Side-chain edits in a minibinder against a cupin type-2 domain-containing protein

The target was a cupin type-2 domain-containing protein.

Target sequence: MKTFKMISISLLGLFLALSANVRAQDPITAAPNVYKKVILDNDKVRVMQVEFAPGDVAPWHSHPDHFAYALTDGKLEITDKDKSPVVAEIKAGEALFLNATTHMAKNIGETTLKMIVTELKATKKN

Starting binder sequence: MKIQPTTPKQVKSVLRRLLESKEKYAENPEKAEKPATAEDIEILIAFLKDLSEYKDWDEEIKSLIKKIIEKLEELLAQQ

The two are predicted to dock like this:
Amino acid sequence: MKTFKMISISLLGLFLALSANVRAQDPITAAPNVYKKVILDNDKVRVMQVEFAPGDVAPWHSHPDHFAYALTDGKLEITDKDKSPVVAEIKAGEALFLNATTHMAKNIGETTLKMIVTELKATKKN
Amino acid sequence: MKIQPTTPKQVKSVLRRLLESKEKYAENPEKAEKPATAEDIEILIAFLKDLSEYKDWDEEIKSLIKKIIEKLEELLAQQ
């Protein structure tokens, strides 16, 4: 009886952890150390200040279509869902448009990467 | 996977969204998590100025960037 209860508690704990991971797909929730500040958020866009210190990881999170503008040079390892990691060499002033995705990213460079990320919210269709 | 540079069409889409968004942001607090601050407005202006100098954009993109900056500067002056 005690062994059965301990096994049940462990399975419930694992289930809650998996559920929490699903709920944390928003970048603000998943990576508050990286998505530092929301500077604009309305029905059309969400604009965020993004900062990766060396070695910082943004865990798995999802974006709609989004636009990333680099304020500094940097080097990210980006892993899209179901794909191999890709190294992106980023130069200050570079702008990237990215389709909706679920990914993680790690700063594998030796300097802090700063970006402005603009998420494009879905337009209500009438 | 290959990271592609932005296209002018994609940039225009973002800029049109920002132009419309800025106007609602200041006047519709229920749609924003917080009111725009002078610091937030200055960050957006700095971002747009850097973007405008990133490369030689077409005249429509330059015009959109200028309009957004002008509206943001007006909001800043009202602070």

All structures and effects on binding described here were computed predictions, not measurements.

1. The first variant carried Y54S, in the binder's second helix, and scored far above the starting design. The tyrosine had rested against target G93 and E94, whereas serine lay against target Y69 and G93. The large ring may have fitted poorly at this part of the target's surface. This variant became the running best.

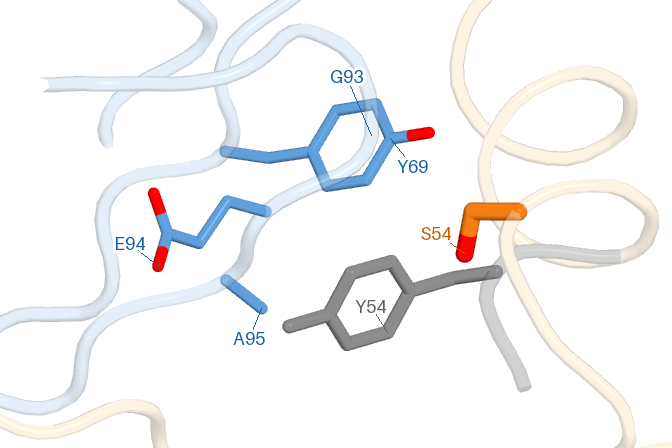
Y54S beside target Y69, G93 and E94, with the old side chain gray, the new one orange and target residues blue. Each close-up shows one of several predicted models, with close polar atoms joined by dashes; the discussion ignores those that don't recur across predictions.

2. With D40W, also in the second helix, the modelled interface deteriorated sharply. The aspartate had formed a salt bridge with target K37 and touched target I39, but with tryptophan the binder could not be placed reliably. Losing the charge pair, adding a bulky ring, or both could account for this.

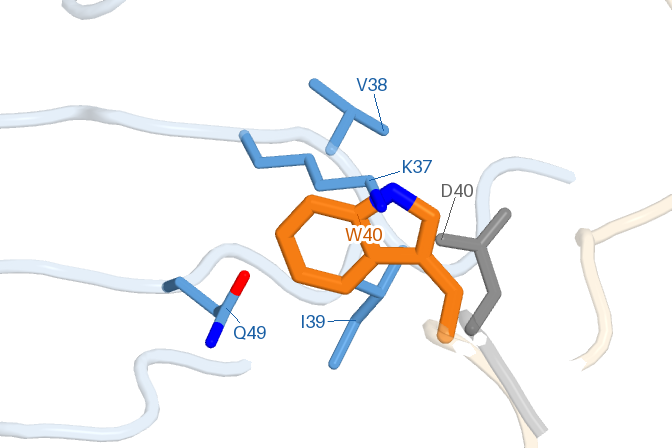
D40W laid onto the earlier design's pose, near target K37 and I39.

3. S54K came out about level with the running best. Lysine kept the contact with target G93 and gave up the one with target Y69. Since this cost little, the earlier gain at binder position 54 probably owed more to removing tyrosine than to anything specific to serine. Serine stayed.

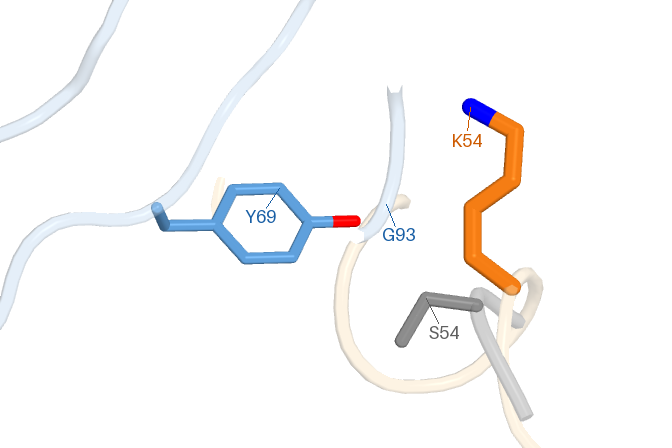
S54K with target Y69 and G93.

4. Together, I3F, D40Y and L51R fell far behind in the prediction. Binder I3, in the opening loop, had touched target A88 and L96, while binder L51 had met target Y69. The new pose was too uncertain to interpret. An aromatic ring again replaced the acid that paired with target K37, although either of the other edits might also have contributed.

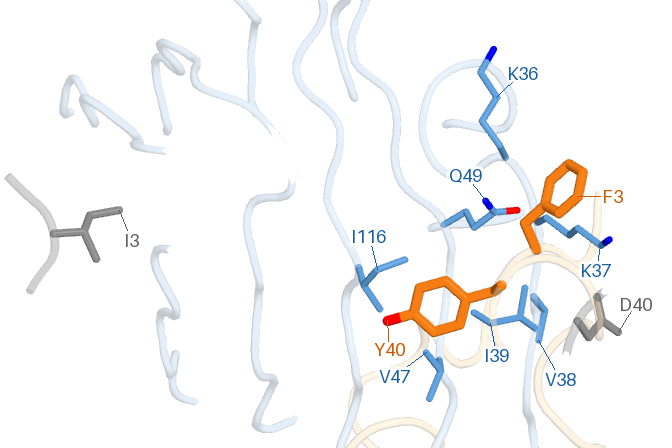
I3F and D40Y overlaid on the earlier pose, with target K37, I39, V47 and Q49.

5. T6A, in the opening loop, improved the modelled interface. Like threonine, alanine contacted target F67, A95 and L96 and made a backbone-to-backbone hydrogen bond with A95, though it did not reach target F97 in this model. A small side chain with no hydroxyl to accommodate may sit more easily on this nonpolar patch. The edit joined Y54S in the running best.

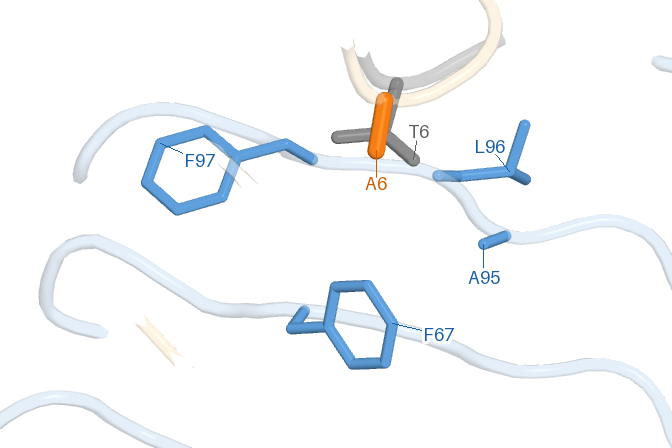
T6A among target F67, A95, L96 and F97.

6. S21A, in the first helix, left the prediction essentially unchanged. Serine's hydrogen bond to target N42 gave way to simple contact with the same residue. That bond seemed to add little, as often happens where water can supply an alternative partner. The edit was not kept.

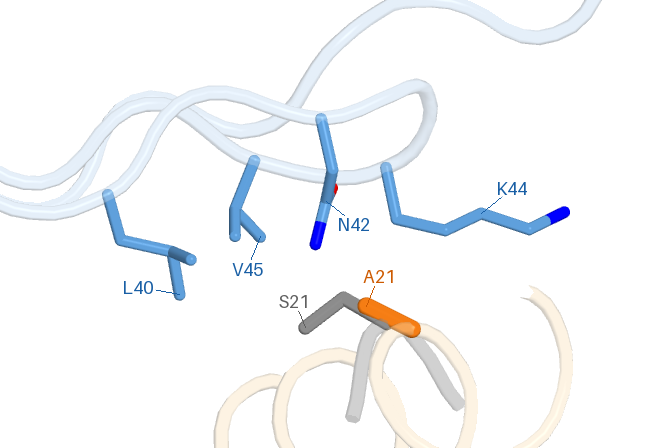
S21A near target N42, K44 and V45.

7. The variant with E33K, D50A and L51F was expected to be a much weaker binder. In the loop between the helices, lysine removed a like-charge pairing with target D41, while in the second helix phenylalanine reached target F67 as well as Y69. However, alanine lost the hydrogen bonds from binder D50 to target Y69, and binder F47 lost touch with target F67. These losses may have outweighed the gains, but no edit was isolated.

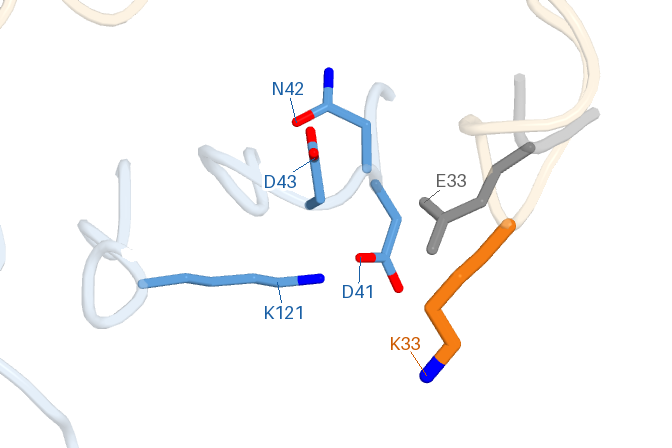
E33K beside target D41, N42 and D43.

8. L44M scored about the same as the running best and was set aside. Leucine, in the second helix, had nestled against target I39, L40 and V47; methionine retained I39 and V47. This hydrophobic patch apparently tolerated a more flexible nonpolar side chain of similar size.

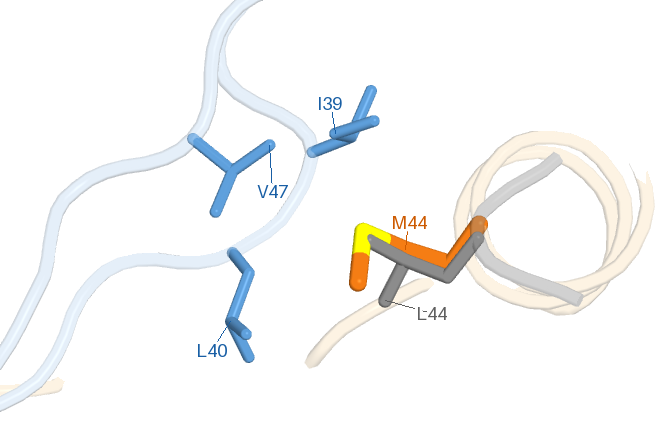
L44M against target I39, L40 and V47.

9. Combining A6I, E33T and I43Q gave a variant that scored below the running best. Isoleucine added contact with target F97, and threonine removed the negative charge near target D41. Glutamine still met target I39 but no longer target Q49. Extra bulk in the opening loop or a polar amide against a nonpolar residue could have been responsible; the combination left this open.

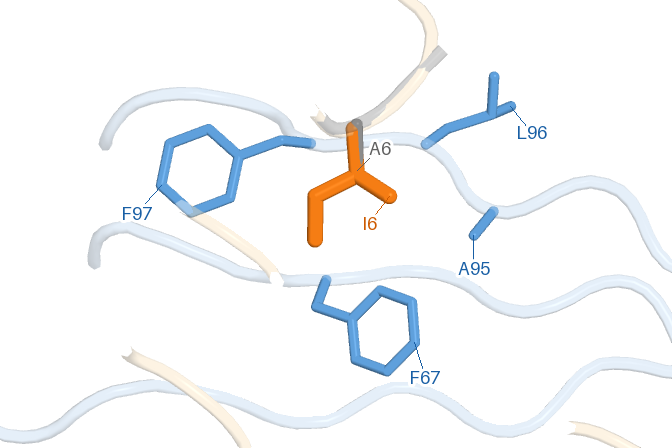
A6I with target F67, A95, L96 and F97.

10. E33H made no appreciable difference to the prediction. Glutamate had placed its negative charge near target D41, whereas histidine hydrogen-bonded to that residue's backbone. The apparent repulsion was therefore probably a minor burden, and the running best kept its glutamate.

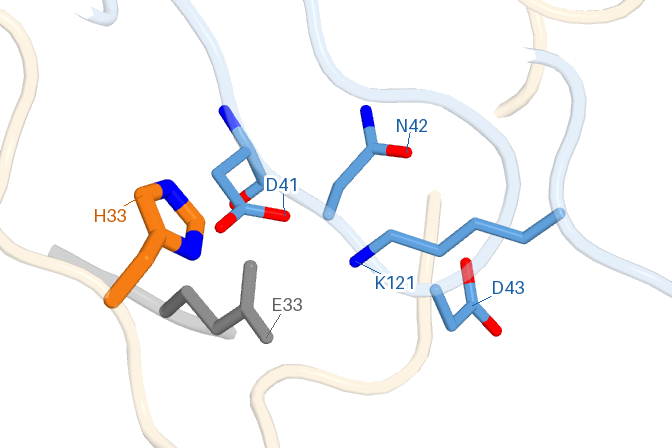
E33H next to target D41, N42 and D43.

11. Q10M, L18M and F47A came out behind in the prediction. In the first helix, M10 preserved contact with target F97 and M18 settled against target L40. In the second, F47 had spanned target F67, Y69 and I116, a surface that alanine only grazed, and binder I43 also lost contacts. Removal of the ring was a plausible cause, though this variant could not establish it.

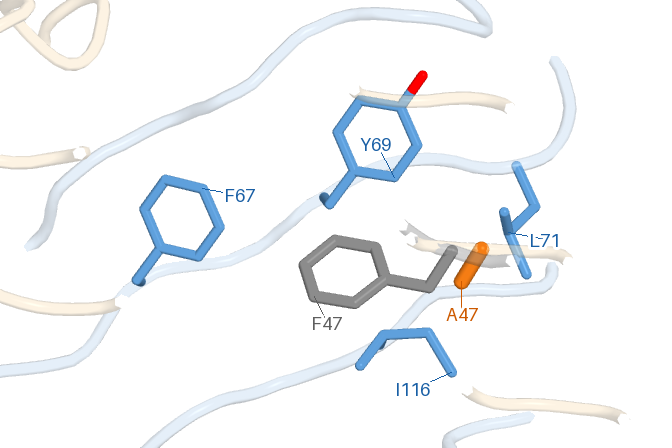
F47A facing target F67, Y69, L71 and I116.

12. With R17M, in the first helix, the modelled interface held about steady. Arginine had hydrogen-bonded to the backbone of target K44 and K121. Methionine could not do so, but it kept contact with target V45 and L120 and also lay along target K44 and A122. Packing may have compensated for the missing bonds. Arginine was retained.

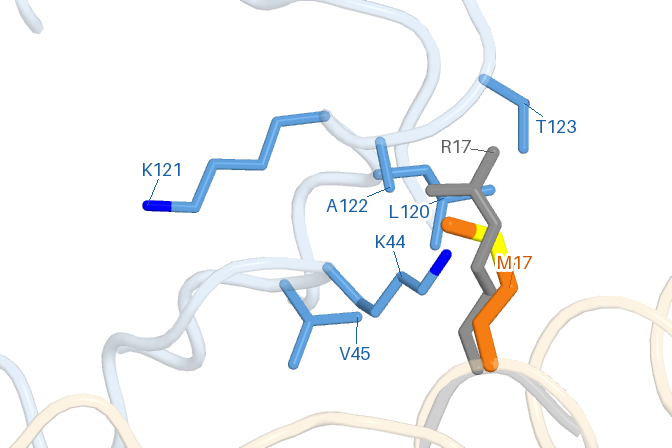
R17M among target K44, V45, L120 and K121.

13. A variant bearing L18R, E39P and D50G scored far below the running best. No dependable binding arrangement emerged, so only the old contacts offered clues. Arginine introduced charge near nonpolar target L40, V45 and V47, proline removed a salt bridge to target K37, and glycine removed a side chain that had engaged target Y69. Proline and glycine can also destabilize helices, which gave several possible causes.

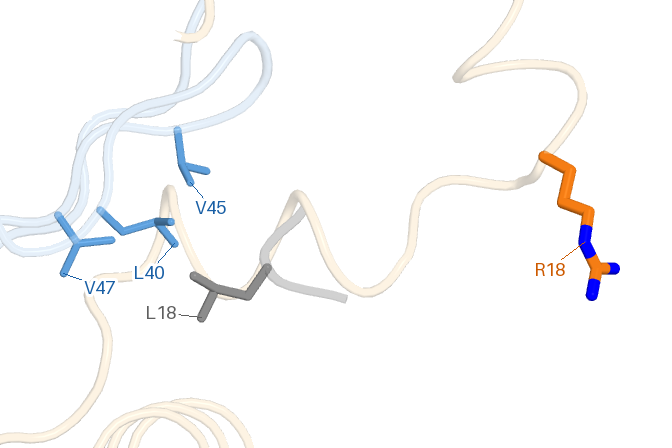
L18R placed on the earlier pose, near target L40, V45 and V47.

14. I43M, in the second helix, roughly tied with the running best and was not adopted. Methionine maintained contact with target I39 and Q49 and extended to target I116. Elsewhere, binder K24 lost its salt bridge to target D43, so the local gain may have been offset.

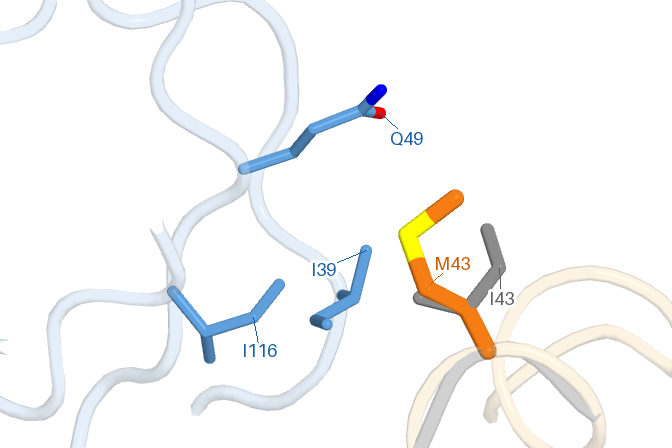
I43M with target I39, Q49 and I116.

15. After E39L, D40L and L51Q, predicted binding was much weaker. Both acids had paired with target K37, and the leucine at binder position 51 had rested on target Y69. The edited binder had no trustworthy position on the target. Like the earlier replacements of binder D40, this suggested a need for negative charge here, although the glutamine could have mattered too.

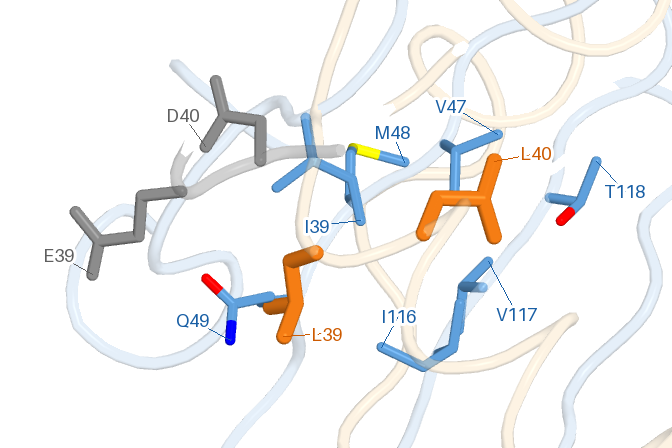
D40L and E39L superimposed on the earlier pose, with target I39, V47, Q49 and I116.

16. The modelled interface deteriorated greatly with A6L, K24E and E33I. Reversing the charge at binder position 24, in the first helix, turned a salt bridge with target D43 into a like-charge encounter. Leucine lost alanine's backbone hydrogen bond to target A95 and its contact with target L96, while isoleucine only brushed target D41 and N42. Repulsion and crowding of the opening loop were both reasonable explanations.

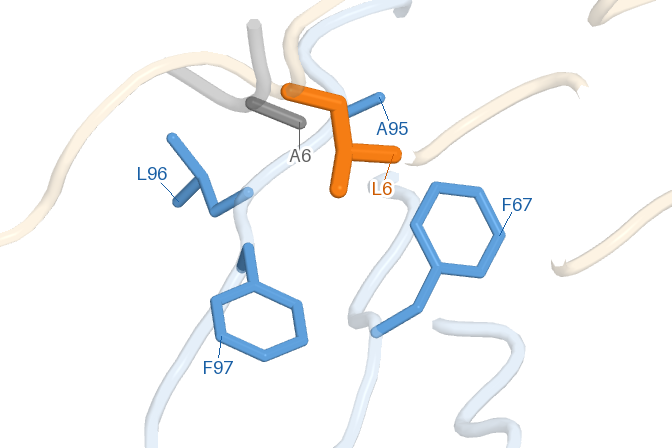
A6L beside target F67, A95, L96 and F97.

17. F47I alone came out behind the running best. Isoleucine still reached target I116 but lost the aromatic target residues F67 and Y69, and some contacts elsewhere lapsed. Hydrophobicity by itself seemed insufficient: in agreement with variant 11, the site appeared to favor the reach and flat face of phenylalanine.

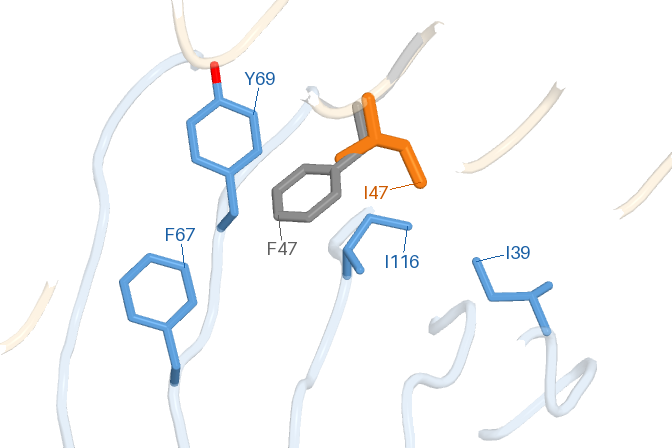
F47I near target F67, Y69 and I116.

18. S13R, K22V and A36M together came out ahead in the prediction. None of the original residues had made steady contact with the target. From the first helix, arginine now formed a salt bridge with target D65 and lay against target L120. Methionine, in the connecting loop, met target L40, which valine touched only lightly. The gain plausibly came from widening the interface, though no single edit could be credited. All three entered the running best.

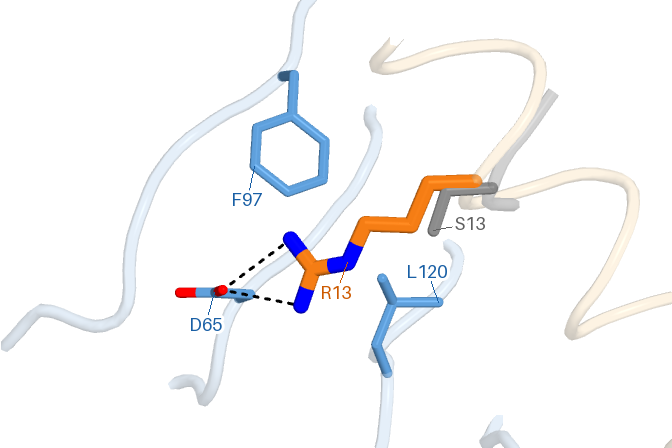
S13R with target D65, F97 and L120.

19. Q4F, E20A and D50S scored on a par with that running best and were not carried forward. Binder position 4 remained in marginal contact, and alanine sat against target K44. Serine preserved the aspartate's hydrogen bonds to target Y69, suggesting that hydrogen bonding mattered more than charge at binder position 50.

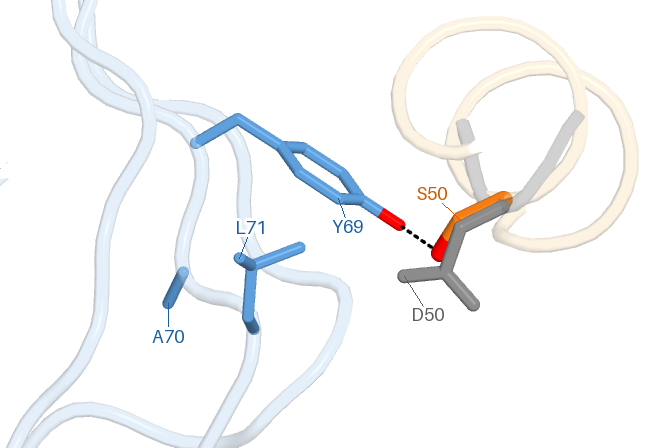
D50S alongside target Y69, A70 and L71.

The best design overall was variant 18, which carried T6A, S13R, K22V, A36M and Y54S. It scored far above the starting design, and its interface was predicted with confidence.

Final binder sequence: MKIQPATPKQVKRVLRRLLESVEKYAENPEKAEKPMTAEDIEILIAFLKDLSESKDWDEEIKSLIKKIIEKLEELLAQQ

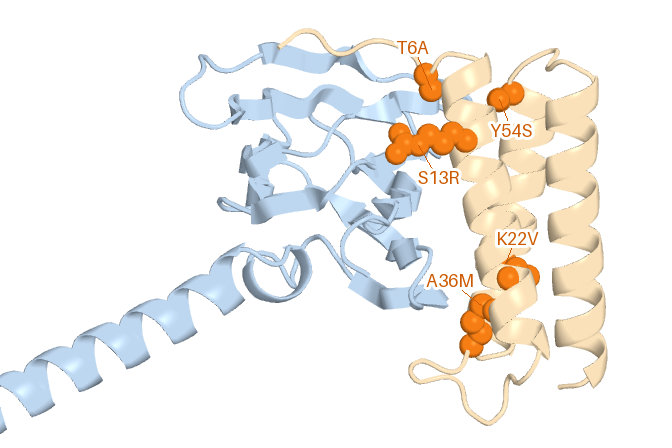
The whole final complex, with the target pale blue, the binder pale orange and side chains that differ from the start as orange spheres.

Against this target, the predictions favored a hydrophobic center flanked by matched charges. At the center, they preferred aromatic binder F47 against target F67, Y69 and I116. Nonpolar side chains at binder positions 43 and 44 covered target I39, with methionine tolerated at either. Among the charges, the clearest case was binder D40 opposite target K37. Support for an acid at binder position 39, for lysine at 24 facing target D43, and for a hydrogen-bonding side chain at 50 facing target Y69 came only from combined edits. The same was true of binder R13 near target D65 and binder M36 near target L40.

The predictions also favored alanine at binder position 6, whose backbone paired with target A95, and serine or lysine over tyrosine at 54. Binder positions 17, 21 and 33 tolerated the single edits tried. The changes to avoid were replacing the acid at binder position 40 with a bulky uncharged residue and removing the ring at 47. Less certainly, the predictions argued against enlarging binder residue 6, reversing the charge at 24, or putting proline or glycine into the second helix.